Side-chain changes in a minibinder against 5-carboxymethyl-2-hydroxymuconate Delta-isomerase

Our target was this isomerase from Saezia sanguinis: MPQVIVEYSNNLVSHKAFEPAKLVKAINQVLLESKVFQENDIKTLAHGNDVFAVGGPHANDKAEQAFIFCKVYILAGRSAEIKQQLKQATMQVLREQVKPVAGLEIQASADINDMERNLFMKETF

We started from this 94-residue minibinder: HEEEEDDDDLGDEEEEEEEELLFFLASQLRSLQSEIAWIMRWIEALREALPEAAGKDPERVRRLAQALARAYERLEEAYREYPEVMAEYRALAQ

In silico complex, binder last:
């Protein structure tokens, strides 16, 4: 633990706004640097989405819409300070990795999700 | 002259709460600064794209101008928020 899921709209890659392989490595690196987790426990995946909608039916009238959101799942019990640090570090990775694109409005978000310790199970096969 | 230590758990909890709030406010300030920097890069990209579209693609010019207006609106919101957070930080840190 942690387990990280990144969801993004594929137009970010089409516009060359970021590189998914580079992003997942950067997320693992900042989580390792937090010194809260064991290196081998950190897993990040990213999903590109071809079918998506941002906002209402007129959102694209002003600009092409894009999103990237990062959900970080950790075992419950970390302090509010640690969770705030993880949230800010994750968002900072998004700001560093995702380039602005003139014709694209990009919404980025990161959140930290506690998992119940007695409902989580991990095994190496 | 030795000062008596605070032996009240309530006093320790209040000091920890203030330190946590100071930390959160400082984090918020750094986040706003980083957001402002990103928006400024977005504005730069928009300004570079406008001349390329000019005279060739009127719909793209319109969309870029609207995006630029939204980018400036976002920048103004961040600039309005930053001094408010800074004031809270300074008041607590005194």
């Amino acid at each position: 633990m942690p387990q990280v899921i990144v969801e993004y709209s594929n137009n970010l890659v089409s516009h060359k706004a970021f590189e998914p392989a580079k992003l997942v490595k950067a997320i693992n690196q900042v989580l390792l640097e937090s010194k809260v987790f064991q290196e081998n426990d950190i897993k990040t995946l990213a999903h590109g989405n071809d079918v998506f909608a941002v906002g209402g039916p007129h959102a694209n009238d002003k600009a092409e819409q894009a999103f990237i959101f990062c959900k970080v799942y950790i075992l419950a019990g970390r302090s509010a300070e640690i969770k705030q640090q993880l949230k800010q570090a994750t968002m900072q990775v998004l700001r560093e990795q995702v380039k602005p694109v003139a014709g694209l409005e990009i919404q980025a978000s990161a959140d930290i999700n506690d998992m119940e310790r007695n409902l989580f199970m991990k095994e190496t096969f | 002259h030795e000062e008596e230590e605070d032996d009240d758990d309530l006093g320790d909890e209040e000091e920890e709460e203030e330190e946590e709030l100071l930390f959160f406010l400082a984090s918020q300030l750094r986040s706003l600064q980083s957001e402002i920097a990103w928006i400024m890069r977005w504005i730069e990209a928009l300004r570079e794209a406008l001349p390329e579209a000019a005279g060739k693609d009127p719909e793209r010019v319109r969309r870029l101008a609207q995006a630029l207006a939204r980018a400036y609106e976002r920048l103004e919101e961040a600039y309005r928020e930053y001094p408010e957070v800074m004031a809270e930080y300074r008041a607590l840190a005194q």

The site ran along a target helix bearing Glu81, Gln84, Gln88, Gln92 and Arg95, through a loop from Val98 to Gly103, and on to strand residue Glu105, with Asp61 to Ala63 nearby. The binder's first helix lay along the helix and loop, and its second reached Ala102 and Glu105. Every structure and binding effect here was a model's estimate, and none was measured.

We began with p.Phe23Arg + p.Glu35Ser, which outperformed the starting design in the prediction. Binder Phe23 had rested against target Glu81 and Gln85, whereas arginine formed a salt bridge with Glu81, plausibly a better partner for an acid. Position 35 only grazed target Arg95 either way, and binder Trp42 gained a hydrogen bond to the target's Val101 backbone. This mutant became the incumbent, our best design so far.

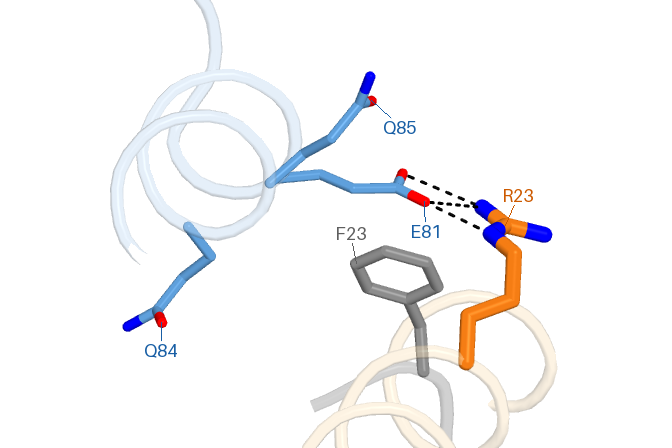
The change p.Phe23Arg beside target Glu81, Gln84 and Gln85, with the old side chain gray, the new one orange and target residues blue. Each close-up shows one of several predicted models, with close polar atoms joined by dashes; only those that persist from model to model count as bonds in the text.

Per the model, p.Ala49Leu + p.Gln66Lys + p.Ala67Arg probably impaired recognition severely, leaving no reliable pose. Both binder alanines had sat at the edge of target Ala102, and Gln66 had brushed target Lys62. Larger residues may have crowded the loop, and lysine may have repelled Lys62.

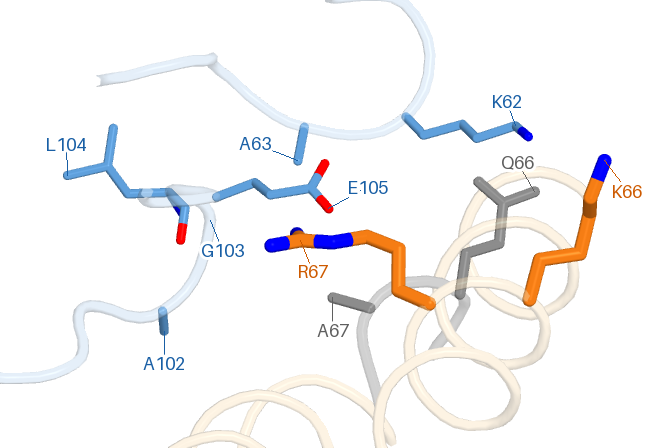
The changes p.Ala67Arg + p.Gln66Lys near target Lys62, Ala102 and Glu105.

With p.Arg23Lys + p.Ser34Arg + p.Arg63Asn in place, predicted binding fell steeply, and the complex became uncertain. Binder Arg23 had paired with target Glu81, Ser34 had hydrogen-bonded to Gln92, and Arg63 to the backbone of Asn60 and Asp61. Lysine kept the charge at 23, but arginine at 34 perhaps put bulk and like charge against target Arg95.

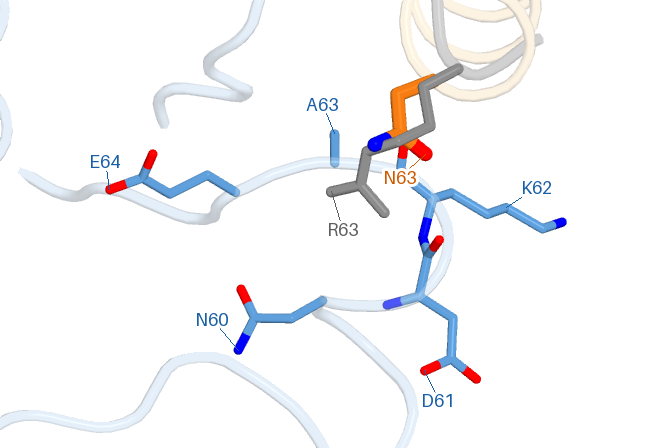
The change p.Arg63Asn, overlaid on the earlier pose, near target Asn60, Asp61 and Lys62.

For p.Trp38Met + p.Trp42Ala, computed binding deteriorated badly, with no dependable placement. The binder's tryptophans had both covered target Pro100, with Trp38 also contacting Arg95 and Ile106, and Trp42 contacting Glu105. They had hydrogen-bonded to the target backbone at Val98 and Val101, respectively. Neither replacement offered a broad ring or a side-chain donor, which probably explained the loss.

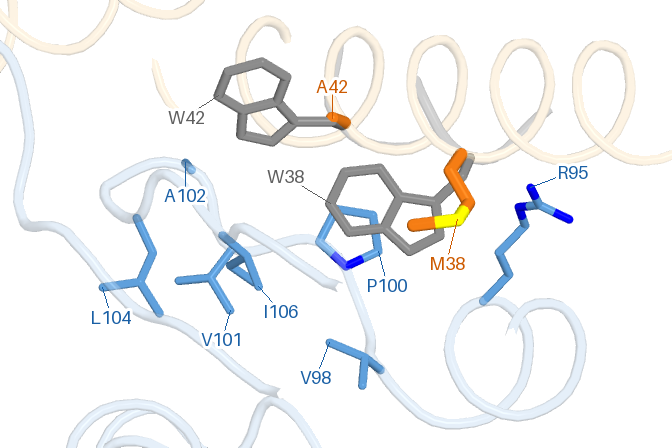
The changes p.Trp38Met + p.Trp42Ala, overlaid on the earlier pose, around target Arg95, Val98, Pro100 and Val101.

When p.Leu46Ile + p.Arg74Glu was introduced, modelled binding was greatly weakened, and no trustworthy pose emerged. Binder Leu46 had leaned on target Ala102, and Arg74 had formed a salt bridge with Glu105. Setting acid against acid was the likelier problem, though isoleucine's different branching could have contributed.

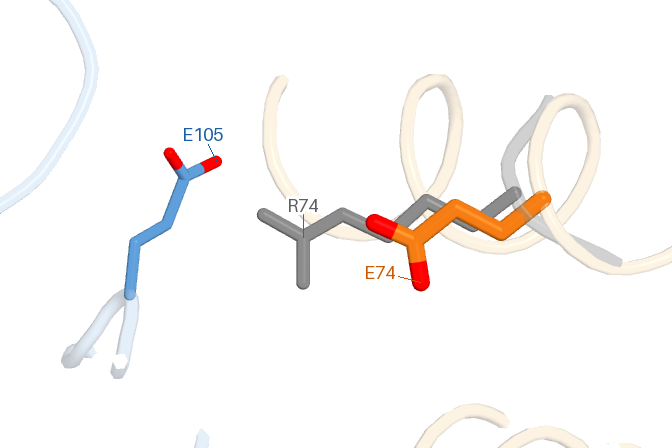
The change p.Arg74Glu, overlaid on the earlier pose, beside target Glu105.

The set p.Ser27Tyr + p.Leu46Met + p.Arg63Phe was predicted to underperform the incumbent by far, without a settled pose. Binder Ser27 had skimmed target Gln88, and Leu46 had met Ala102. Phenylalanine could not reproduce Arg63's hydrogen bonds to the target backbone, and either new ring may have been too bulky.

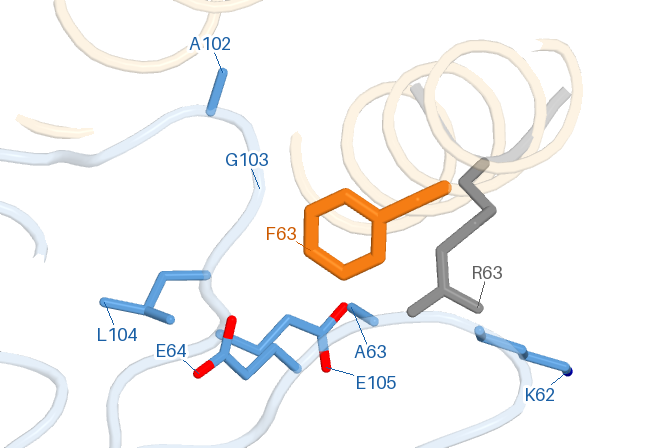
The change p.Arg63Phe, overlaid on the earlier pose, near target Lys62, Ala63 and Glu64.

The model suggested that p.Arg41Met + p.Arg70Met badly impaired recognition, and it could not place the binder reliably. Binder Arg41 had lain against target Pro100, while Arg70 had contacted Lys62 and paired with Glu105. Methionine kept a long, flexible chain but no charge, so the missing salt bridge was a reasonable suspect.

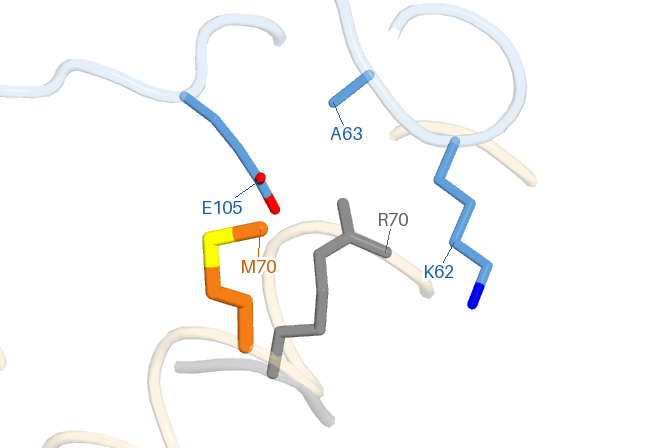
The change p.Arg70Met, overlaid on the earlier pose, near target Lys62 and Glu105.

With p.Gln28Thr + p.Arg70Glu, expected binding dropped sharply, and the pose was doubtful. Binder Gln28 had made only glancing contact with target Gln88. Reversing the charge at 70 presumably turned attraction to target Glu105 into repulsion, consistent with a need for a positive residue there.

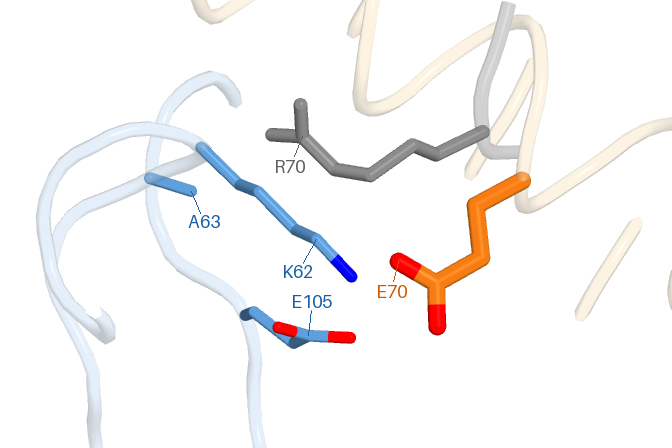
The change p.Arg70Glu near target Lys62, Ala63 and Glu105.

For p.Gln28His + p.Ala49Leu + p.Arg74Glu, predicted binding deteriorated heavily, again without a credible complex. Binder Gln28 and Ala49 had been marginal to target Gln88 and Ala102, while Arg74 had paired with Glu105. Leucine at 49 and glutamate at 74 had each appeared in another poor mutant, but neither was tested alone.

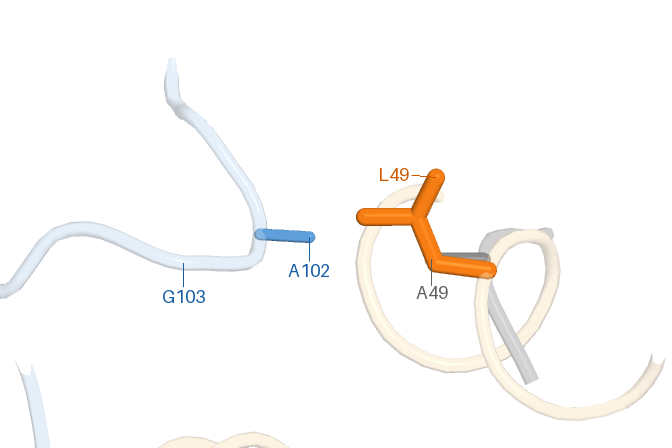
The change p.Ala49Leu, overlaid on the earlier pose, beside target Ala102 and Gly103.

When p.Ala45Val + p.Ala67Ser entered the incumbent, computed binding improved. Both binder alanines had scarcely reached target Ala102. Valine now nestled against target Val101 and Ala102, and serine hydrogen-bonded to Glu105, although binder Trp42 lost its bond to the Val101 backbone. These small additions seemed to suit the nonpolar loop and the acid beside it. We carried both forward.

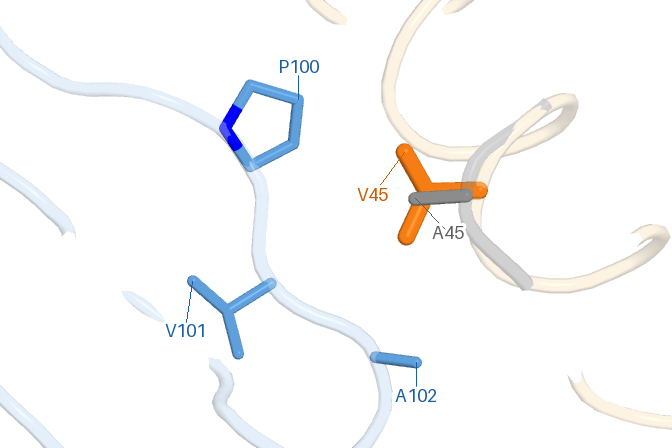
The change p.Ala45Val against target Pro100, Val101 and Ala102.

The pair p.Arg23Thr + p.Trp42Met fell far short of the incumbent in the prediction. Binder Thr23 gave up the salt bridge to target Glu81 and only brushed Gln85. Met42 kept contact with target Pro100 and reached Val101, but lost Glu105. Binder Arg70 also stopped packing against Glu105, while Val45 gained Pro100. A thin methionine may have been a poor substitute for the ring.

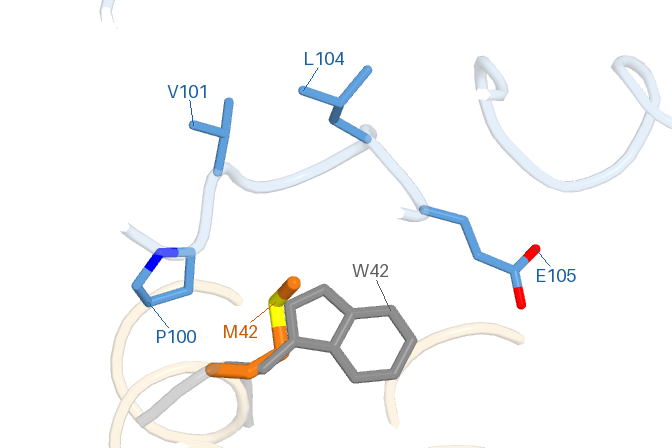
The change p.Trp42Met near target Pro100, Val101 and Glu105.

According to the model, p.Arg23Thr + p.Arg63Ile + p.Gln66Gly probably enhanced recognition. Binder Thr23 again lacked the salt bridge, and Gly66 had no consistent contact. Ile63 traded arginine's backbone hydrogen bonds and contact with target Lys62 for nonpolar packing on target Ala63, while binder Arg70 lost its packing on Glu105. Neither replaced arginine was therefore indispensable, which cast more suspicion on Met42 in the previous mutant. This became the incumbent.

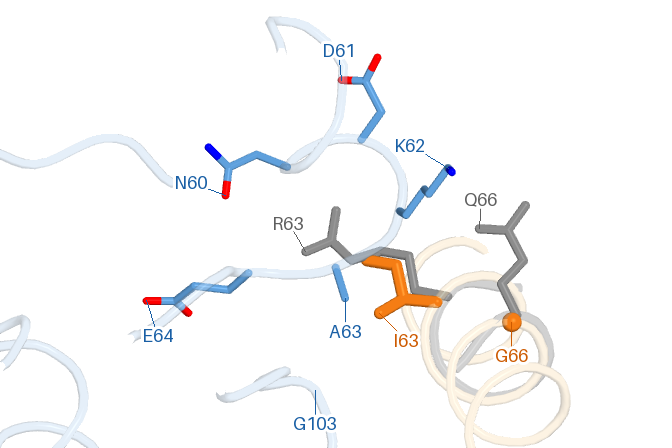
The changes p.Arg63Ile + p.Gln66Gly near target Asp61, Lys62 and Ala63.

With p.Ser34Gly + p.Ala78Val in place, predicted binding stayed about level. Glycine surrendered binder Ser34's hydrogen bond to target Gln92 and its packing on Arg95, and position 78 stayed clear of the target. Binder Ser31 gained a backbone hydrogen bond to Arg95, while Arg70 lost one to the Lys62 backbone. The serine at 34 appeared dispensable, but we kept the incumbent.

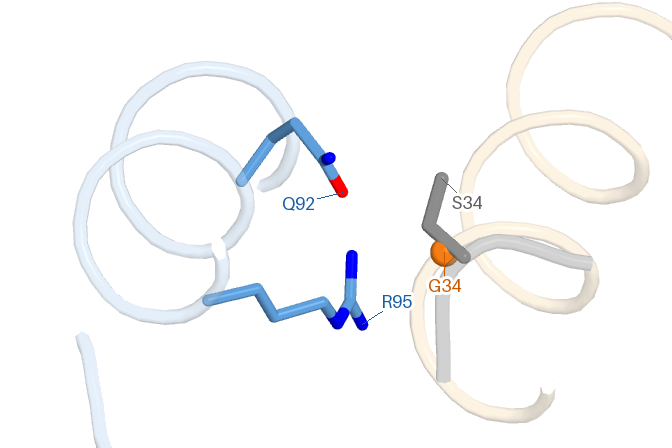
The change p.Ser34Gly beside target Gln92 and Arg95.

For p.Ser27Val + p.Ser31Asp + p.Ser34Gly, modelled binding improved. Binder Val27 exchanged a hydrogen bond to target Gln88 for packing against Gln84 and Gln88. At 31, serine's hydrogen bond to target Arg95 gave way to a salt bridge and a backbone hydrogen bond. Binder Thr23 and Arg30 also settled against Glu81 and Gln88, respectively. Since Gly34 had just appeared roughly neutral, the gain probably came from valine, aspartate or both. We adopted all three.

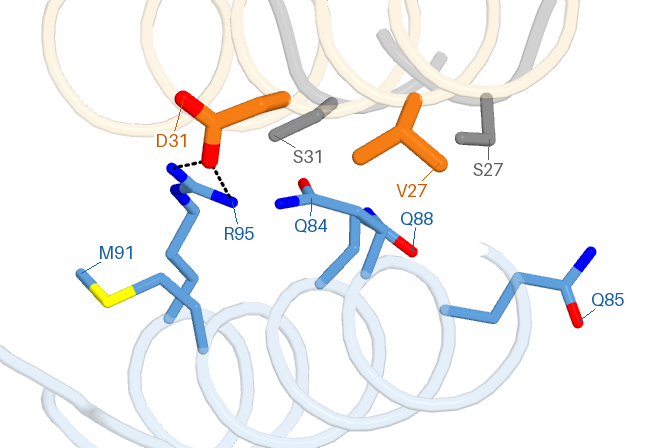
The changes p.Ser31Asp + p.Ser27Val along target Gln84, Gln88 and Arg95.

When p.Asp31Arg + p.Gly34Ser + p.Leu64Trp was introduced, predicted binding was drastically weakened, and no convincing pose remained. Arginine replaced the binder's acidic partner for target Arg95 with a like charge, and tryptophan may have overfilled the space where binder Leu64 met target Ala102. Serine at 34, present in earlier incumbents, was less suspect.

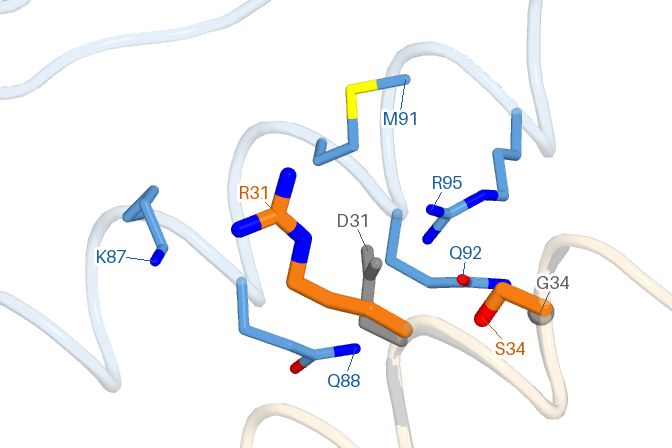
The changes p.Asp31Arg + p.Gly34Ser, overlaid on the earlier pose, near target Gln88, Gln92 and Arg95.

The set p.Glu20Ile + p.Leu21Arg + p.Phe24Leu roughly matched the incumbent in computed binding. Binder Ile20 and Leu24 preserved their predecessors' packing on target Glu81 and Gln84, position 21 stayed off the interface, and Thr23 gained a hydrogen bond to Glu81. This end seemed tolerant of different side chains, and the incumbent stayed.

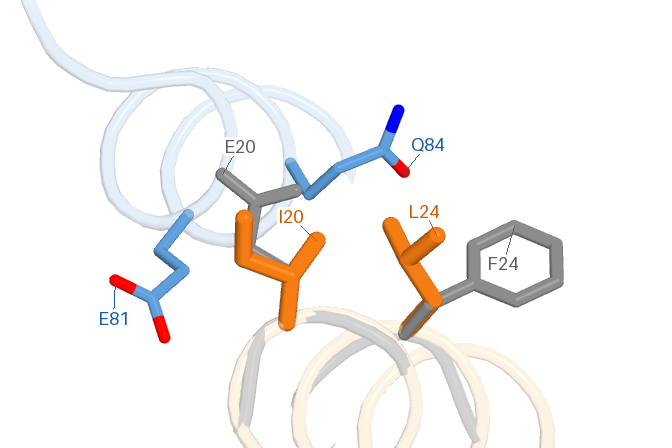
The changes p.Glu20Ile + p.Phe24Leu beside target Glu81 and Gln84.

Per the model, p.Glu20Ala + p.Val45Tyr probably impaired recognition profoundly, leaving the placement unresolved. Alanine shortened the binder side chain that had touched target Glu81. Tyrosine was perhaps too large for the space valine had filled against target Pro100, Val101 and Ala102.

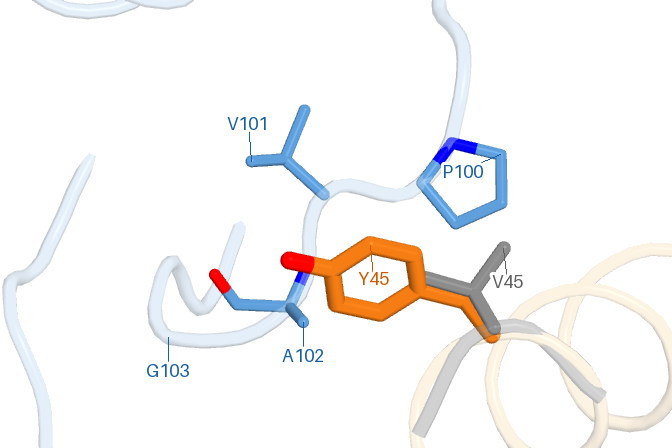
The change p.Val45Tyr, overlaid on the earlier pose, against target Pro100, Val101 and Ala102.

The best design thus carried p.Phe23Thr + p.Ser27Val + p.Ser31Asp + p.Ser34Gly + p.Glu35Ser + p.Ala45Val + p.Arg63Ile + p.Gln66Gly + p.Ala67Ser. It was predicted to bind far better than the start, with a confidently modelled interface.

Its sequence was: HEEEEDDDDLGDEEEEEEEELLTFLAVQLRDLQGSIAWIMRWIEVLREALPEAAGKDPERVRILAGSLARAYERLEEAYREYPEVMAEYRALAQ

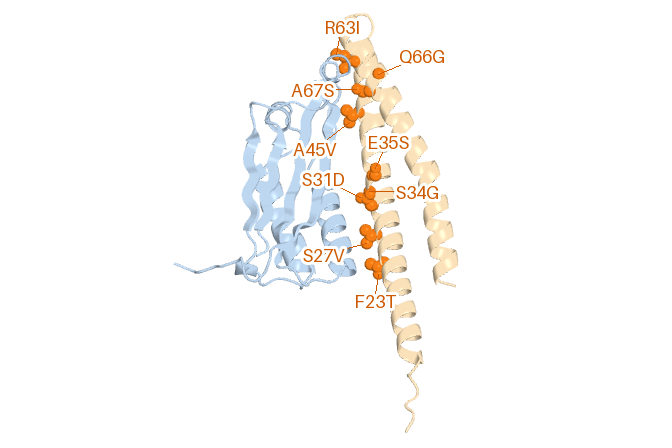
The final complex, with the target pale blue, the binder pale orange and side chains differing from the start as orange spheres.

So what did this target want? Changes always came in groups, so individual preferences remained inferences. The predictions favored binder tryptophans at 38 and 42 over target Pro100, valine at 45 and leucines at 46 and 64 around Ala102, and isoleucine at 63 against target Ala63. They favored complementary partners for the target's charges: binder Asp31 for Arg95, and Arg70 and Ser67 for Glu105, with Arg74 retained. Compact Val27 suited the target's Gln84 and Gln88, while binder positions 20, 23, 24 and 34 allowed some variety. The predictions argued against removing the tryptophans, adding bulk near Ala102, and placing acids opposite Glu105 or arginines opposite Arg95.